Changing a nanobody's side chains against a Lachnospiraceae leucine-rich repeat protein

The target sequence came from a leucine-rich repeat domain-containing protein of Lachnospiraceae: MSDQLNEIGDRAFFGCGSLDLLIIPDSVTKIGQDAFTGTNKQFIIQCSFGSYAEEYARKNKIKYQLV

The starting binder was a nanobody (VHH) of 126 residues: EVQLQASGGGLVQAGGSLRLSCAASGRTYSIYRMAWFRQAPGKEREFVTAIDWSDGDTSYTDSVKGRFTISRDNAKNTVYLEMNSLKPEDTAVYYCATSNVYDADTSEPSLSYAYWGQGTQVTVSS

The two are predicted to dock like this:
Amino acid sequence: MSDQLNEIGDRAFFGCGSLDLLIIPDSVTKIGQDAFTGTNKQFIIQCSFGSYAEEYARKNKIKYQLV
Amino acid sequence: EVQLQASGGGLVQAGGSLRLSCAASGRTYSIYRMAWFRQAPGKEREFVTAIDWSDGDTSYTDSVKGRFTISRDNAKNTVYLEMNSLKPEDTAVYYCATSNVYDADTSEPSLSYAYWGQGTQVTVSS
Repeated sequence: MSDQLNEIGDRAFFGCGSLDLLIIPDSVTKIGQDAFTGTNKQFIIQCSFGSYAEEYARKNKIKYQLV
Repeated sequence: EVQLQASGGGLVQAGGSLRLSCAASGRTYSIYRMAWFRQAPGKEREFVTAIDWSDGDTSYTDSVKGRFTISRDNAKNTVYLEMNSLKPEDTAVYYCATSNVYDADTSEPSLSYAYWGQGTQVTVSS
């Protein structure tokens, strides 16, 4: 992946039932519609305190860890 | 990592009370829930109670509801367990644990308690 990733597109990880963990960098400021719909129950986003990804995960009730 | 220090155990007569403490140190900014578990001799470790760090939501196993109360002091990174009306079946080593995973479902025990304290012995005599 480019170290300049700025967004995660619509349905980017849709239906990825084998995805357990994704590190989302601070550079990401937009996550598209249904990006994580259909991921498994244990899926966790790793992100930084105060990042867009943290706010997104909280609003969308996705499990996350601060790294 | 997070280090946990549990204390306050002891020997008490049935019907008595104890207060346990669990103090957290280290990377405490990542704590989302703190919980108490217990393990009686010859039994598996079981969930007792938990408190969510941000909003204070609590959950209790049925056998302790109405007798045990969990509380927190965020400034001291400490949780407390007030145990009242103690019964011999409450005899166990009590462990505190933290979850470093945010999970919106606070009514269900998290599968990822990453950090565990040493435990403190509670013995309730009849």

The site lay toward the C-terminal end of the target sequence. It comprised Glu54, Ala57 and Arg58 in helix, Phe49, Lys61, Ile62 and Lys63 in loops, and Ile44, Tyr64, Gln65 and Leu66 in strands. Numbering here runs sequentially along each chain and follows no antibody scheme.

At the outset, the binder's Tyr32 in CDR1 rested against target Tyr64 and Leu66. In CDR3, Val101 met target Ile44 and Gln65, while Tyr102 lay against target Arg58 and Tyr64, with a backbone-to-backbone hydrogen bond to the latter. Binder Asp103 formed a salt bridge with target Lys63, and Ala104 touched target Lys61. All structures and binding effects were computed, and none was measured. Each step was made on, and compared with, the best design so far, called the parent sequence.

The first step combined Y32F/L111A, and predicted affinity rose. Without the hydroxyl, binder Phe32 still lay against target Tyr64 and Leu66, and position 111 had no lasting target contact before or after. The contacts did not explain the gain or show which replacement supplied it. Both entered the parent sequence.

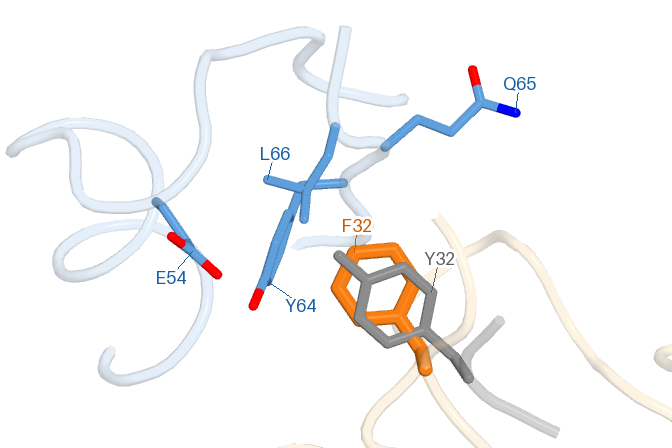
Y32F is shown with the old side chain in gray, the new one in orange, and target Glu54, Tyr64, Gln65 and Leu66 in blue. Each close-up shows one of several predicted models, with close polar atoms joined by dashes; the description keeps to bonds found in a majority of the models.

With F32T/D103W, predicted affinity fell. The variant could not be placed reliably on the target, so its contacts were unknown. Threonine removed the ring that had covered target Tyr64 and Leu66, and tryptophan removed the charge that had paired with target Lys63. Either loss could have mattered, and neither replacement was kept.

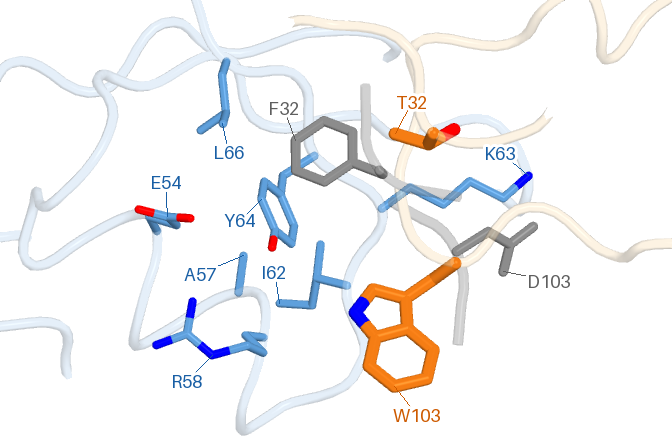
F32T/D103W is shown with target residues including Lys63, Tyr64 and Leu66.

Y102L came next, and predicted affinity fell sharply. Binder Tyr102 had leaned on target Arg58 and Tyr64, whereas the leucine variant had no dependable binding geometry. Leucine is hydrophobic but lacks a broad, flat ring, which probably suited the neighboring arginine and tyrosine. The parent sequence retained Tyr102.

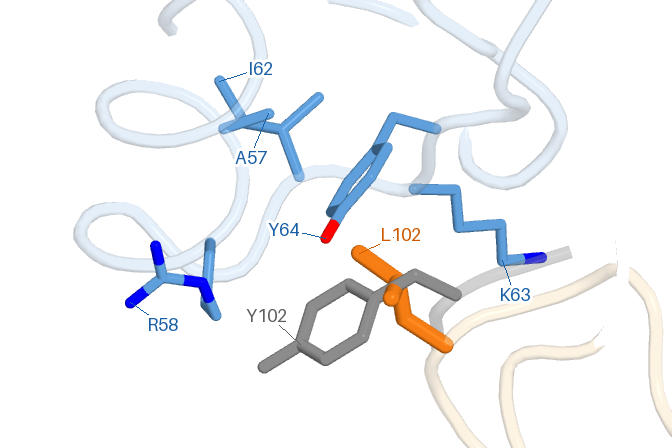
Y102L is laid onto the earlier design's pose, beside target Ala57, Arg58, Ile62, Lys63 and Tyr64.

The pair F32L/V101I raised predicted affinity. Binder Leu32 kept the contacts with target Tyr64 and Leu66, and Ile101 touched target Ile44, Lys63 and Gln65, as valine had in the parent sequence. The new interactions arose elsewhere: binder Asp52 formed a salt bridge with target Arg58, and binder Asn100 hydrogen bonded to the backbone of target Leu66, partly through its own backbone. The reshaped side chains may together have let the loops settle more favorably. Both were carried forward.

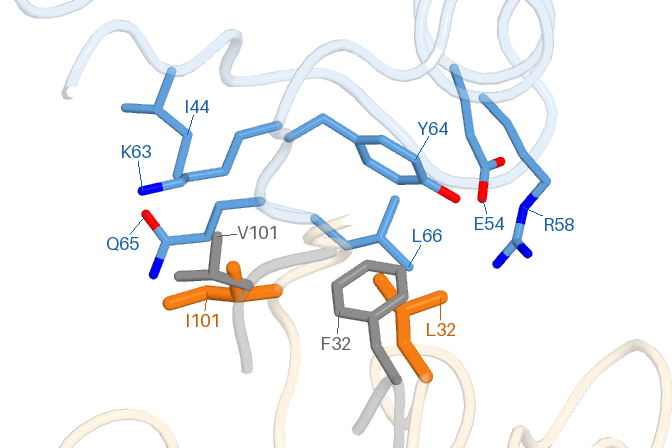
F32L/V101I appears with target residues including Ile44, Lys63, Tyr64, Gln65 and Leu66.

After S54I, in CDR2, predicted affinity rose. Binder Ser54 had only grazed target Arg58, but isoleucine packed against it, and neighboring binder Asp55 gained a salt bridge to the same arginine. Arginine has a hydrocarbon stem as well as a charged tip, so a nonpolar side chain flanked by acids plausibly suited both parts. Ile54 joined the parent sequence.

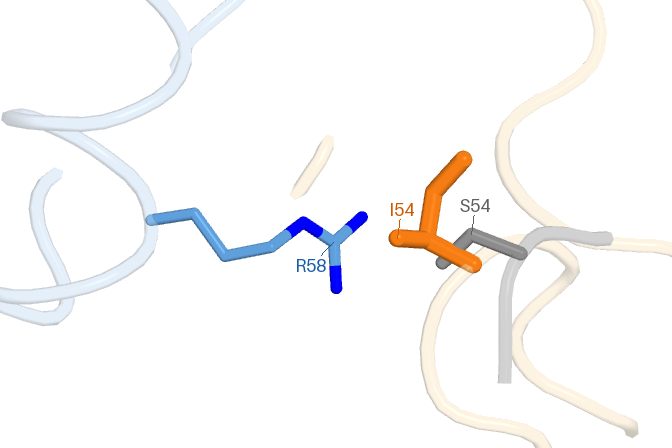
S54I is shown beside target Arg58.

At the same position, I54R left predicted affinity about level. The new binder arginine still lay against target Arg58 and added a salt bridge with target Glu54, but it also brought its positive charge close to that of Arg58. Attraction and repulsion may have canceled out, and Ile54 stayed.

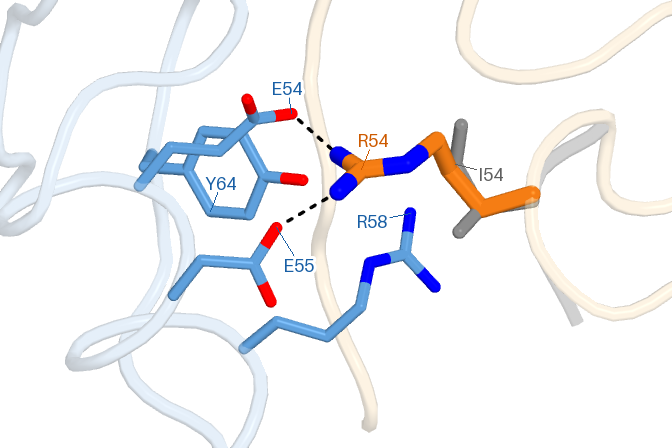
I54R is drawn among target Glu54, Glu55, Arg58 and Tyr64.

L32Y/N100D produced a large fall in predicted affinity. Binder Tyr32 still met target Tyr64 and Leu66, but Asp100 hydrogen bonded to target Gln65 in place of the backbone of Leu66. The salt bridges from binder Asp52 and Asp55 to target Arg58 disappeared, as did the contact of binder Ile101 with target Lys63. Such scattered losses suggested a shift across the interface, which could not be assigned to one replacement. Both were discarded.

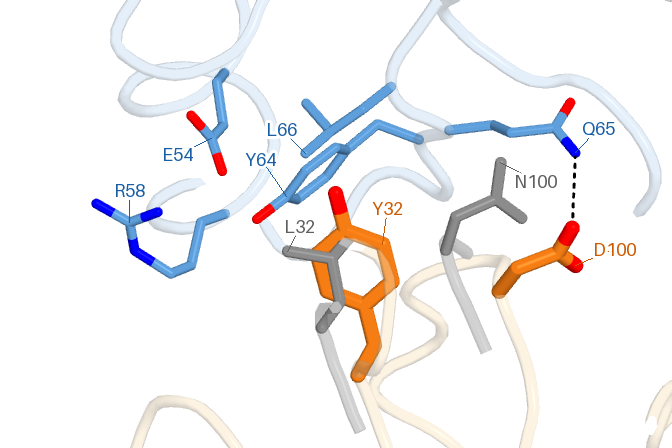
L32Y/N100D is shown with target Glu54, Arg58, Tyr64, Gln65 and Leu66.

When Y102V was tried, predicted affinity fell steeply. In the parent sequence, binder Tyr102 by now reached target Arg58, Lys61, Ile62 and Tyr64. No trustworthy arrangement emerged for the variant, whose short, branched valine was probably unable to span that surface. Tyrosine was kept.

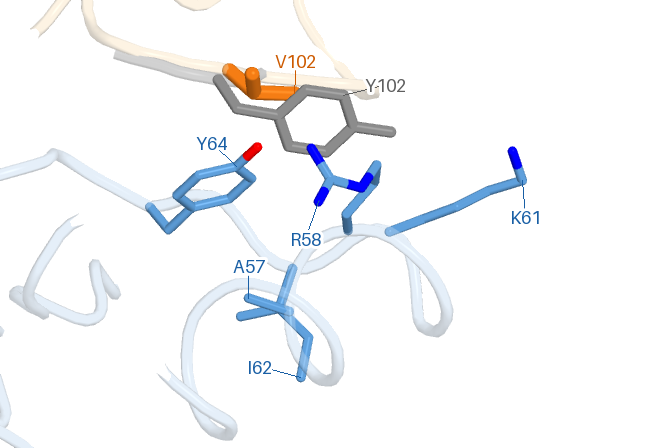
Y102V appears beside target Ala57, Arg58, Lys61, Ile62 and Tyr64.

The replacement L32I made little difference to predicted affinity. Isoleucine rested on target Tyr64 and Leu66 just as leucine had, suggesting that this hydrophobic patch accepted either branching pattern. The parent sequence continued with Leu32.

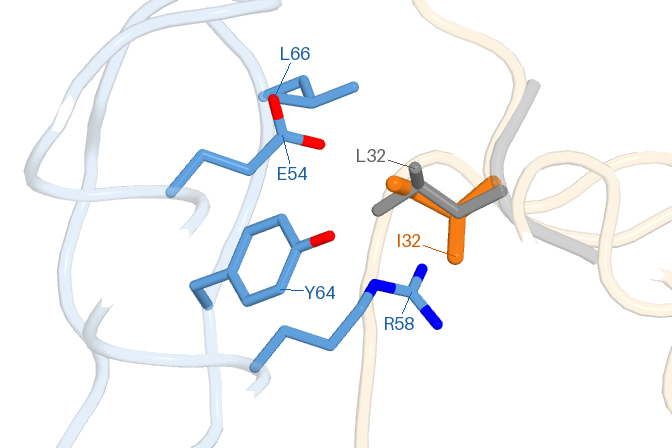
L32I is drawn with target Glu54, Arg58, Tyr64 and Leu66.

With A104P, in CDR3, predicted affinity rose. Alanine had touched only target Lys61, while proline extended the contact to Ile62 and Lys63. Its ring offers more nonpolar surface and also restricts the backbone, so it may have both filled space and steadied the loop. Pro104 was adopted.

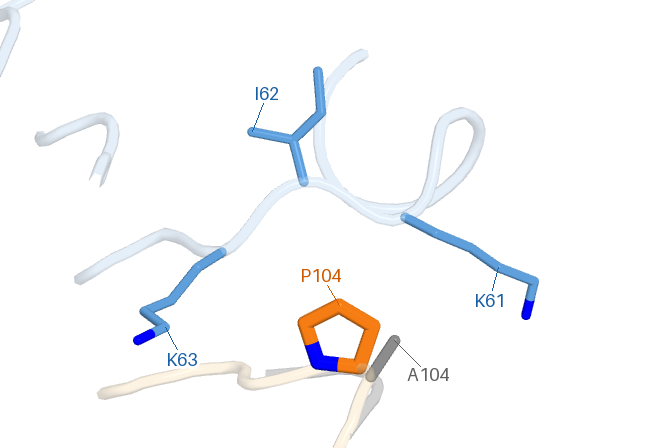
A104P is shown next to target Lys61, Ile62 and Lys63.

S99T/I101V lowered predicted affinity. Binder position 99 made no persistent target contact as serine or threonine, and position 101, which at this stage touched only target Gln65, did so with either side chain. The contacts therefore left the fall unexplained, and the pair was dropped.

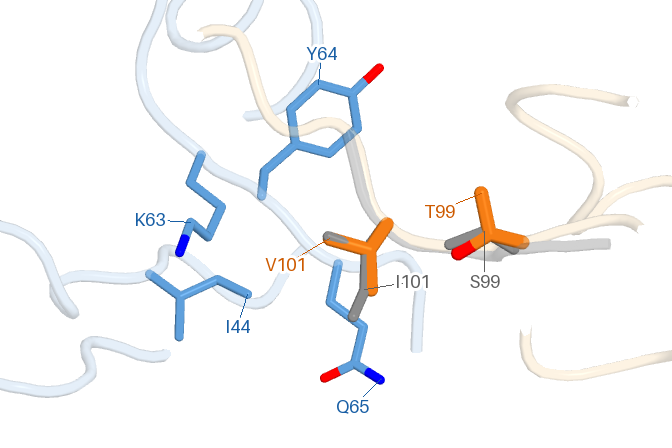
S99T/I101V appears with target Ile44, Lys63, Tyr64 and Gln65.

Following A111R, predicted affinity was essentially unchanged. Neither alanine nor arginine engaged the target in a sustained way, which probably explained why so large a change in size and charge was tolerated. Ala111 remained in the parent sequence.

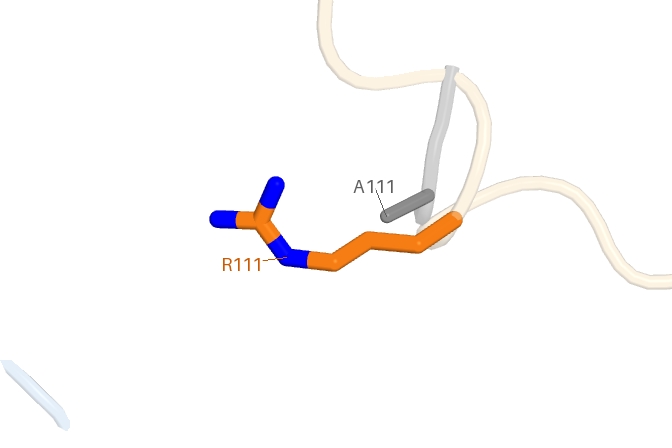
A111R is shown with no target residue near enough to be drawn.

The step Y102M/D103N sent predicted affinity far down. Binder Met102 preserved the backbone hydrogen bond and packing with target Tyr64 but no longer reached Arg58, Lys61 or Ile62. Binder Asn103 still touched target Lys63 but, being neutral, lost the salt bridge. Both losses may have contributed, and the parent sequence stood.

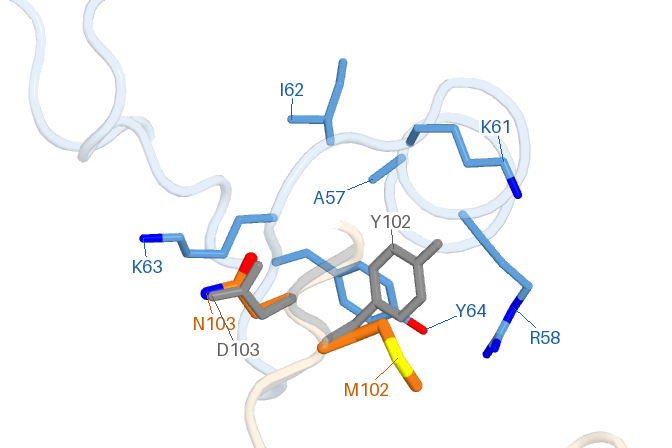
Y102M/D103N is drawn with target Ala57, Arg58, Lys61, Ile62, Lys63 and Tyr64.

For D55N/Y102L, the fall in predicted affinity was large. Binder Asn55 merely brushed target Arg58, where aspartate had formed a salt bridge. Binder Leu102 held on to target Arg58 and Tyr64, including the backbone hydrogen bond, but lost Lys61 and Ile62. Since Y102L alone had been very costly earlier, this step could not establish how much the charge at position 55 was worth. Neither replacement was retained.

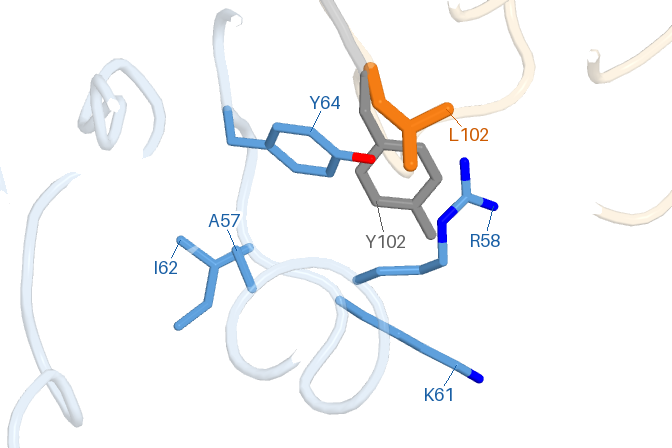
Y102L is shown beside target Ala57, Arg58, Lys61, Ile62 and Tyr64.

L32R/Y102M was tried next, and predicted affinity fell heavily. The modelled complex was too uncertain to show new contacts. Arginine put a charge where binder Leu32 had met target Tyr64 and Leu66, and methionine removed the ring at binder position 102. Either could have upset the interface, and both were set aside.

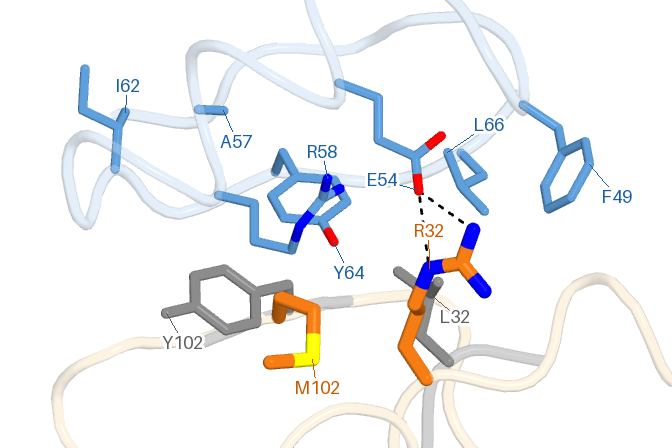
L32R/Y102M appears with target residues including Arg58, Ile62, Tyr64 and Leu66.

With I54L/D103Q, predicted affinity fell. Binder Leu54 lay against target Arg58 as isoleucine had, whereas Gln103 lost the salt bridge to target Lys63 and scarcely reached that residue. The missing charge pair seemed the likelier cause, although the step did not separate the replacements. Ile54 and Asp103 stayed.

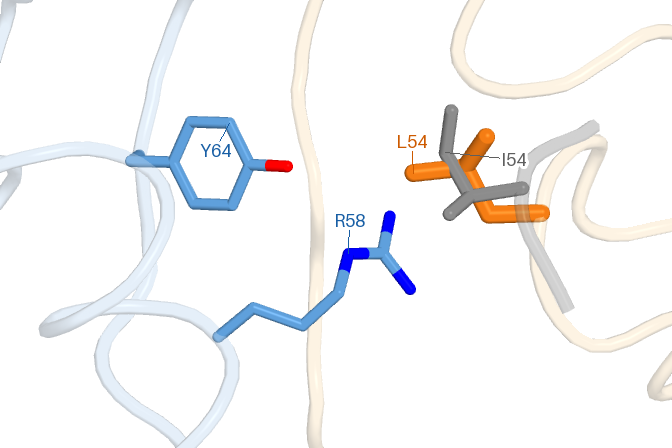
I54L is drawn next to target Arg58 and Tyr64.

Y102Q brought a steep fall in predicted affinity. Glutamine maintained the backbone hydrogen bond and packing with target Tyr64, yet gave up Arg58, Lys61 and Ile62. As a single replacement, it suggested that backbone pairing was not enough and that much of the value of binder Tyr102 lay in its broad side chain. The parent sequence was unchanged.

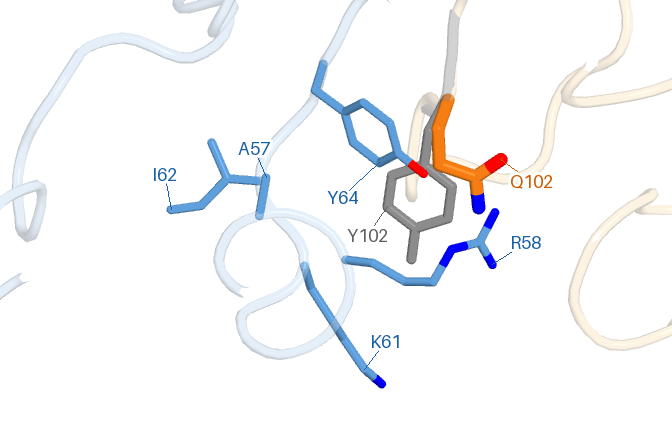
Y102Q is shown among target Ala57, Arg58, Lys61, Ile62 and Tyr64.

After D52P, predicted affinity fell markedly. Binder Asp52 had formed a salt bridge with target Arg58, but proline made no stable target contact, and the bridge from binder Asp55 vanished too. Proline may have distorted CDR2 as well as removing a charge. It was not kept.

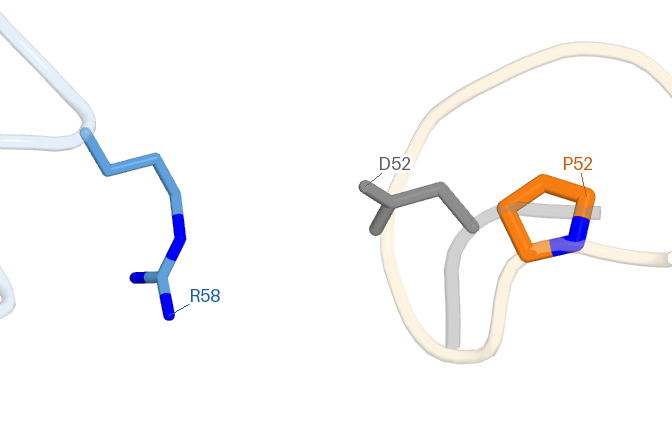
D52P appears beside target Arg58.

The best design overall carried Y32L/S54I/V101I/A104P/L111A. Its predicted affinity was far above that of the starting nanobody, and its interface was modelled with confidence.

Its sequence was: EVQLQASGGGLVQAGGSLRLSCAASGRTYSILRMAWFRQAPGKEREFVTAIDWIDGDTSYTDSVKGRFTISRDNAKNTVYLEMNSLKPEDTAVYYCATSNIYDPDTSEPSASYAYWGQGTQVTVSS

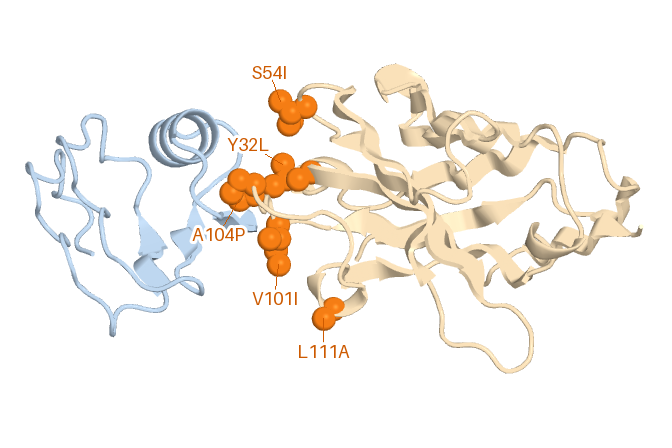
The whole final complex is shown with the target in pale blue, the binder in pale orange, and the side chains that differ from the start as orange spheres.

Against this target, the predictions favored a CDR3 that paired with the target's backbone and covered the adjoining surface. The clearest preference was for binder Tyr102, which hydrogen bonded to the backbone of target Tyr64 and also spanned Arg58, Lys61 and Ile62. Around it, they favored Asn100 against the backbone of target Leu66, an acidic Asp103 opposite target Lys63, and Pro104 against the target loop from Lys61 to Lys63. Isoleucine appeared preferable at binder position 101, beside target Gln65, although positions 100, 101 and 103 were only ever changed along with another residue.

Outside CDR3, the predictions favored a medium-sized hydrophobic residue, leucine or isoleucine, at binder position 32 over target Tyr64 and Leu66. They also favored surrounding target Arg58 with the binder's acidic Asp52 and Asp55 and a side chain at position 54 large enough to pack on it, with isoleucine and arginine doing about equally well. The changes to avoid, by these predictions, were nonaromatic residues at binder position 102 and proline at 52. On the weaker evidence of paired replacements, they also argued against threonine or arginine at 32, aspartate at 100, and loss of the negative charge at 103.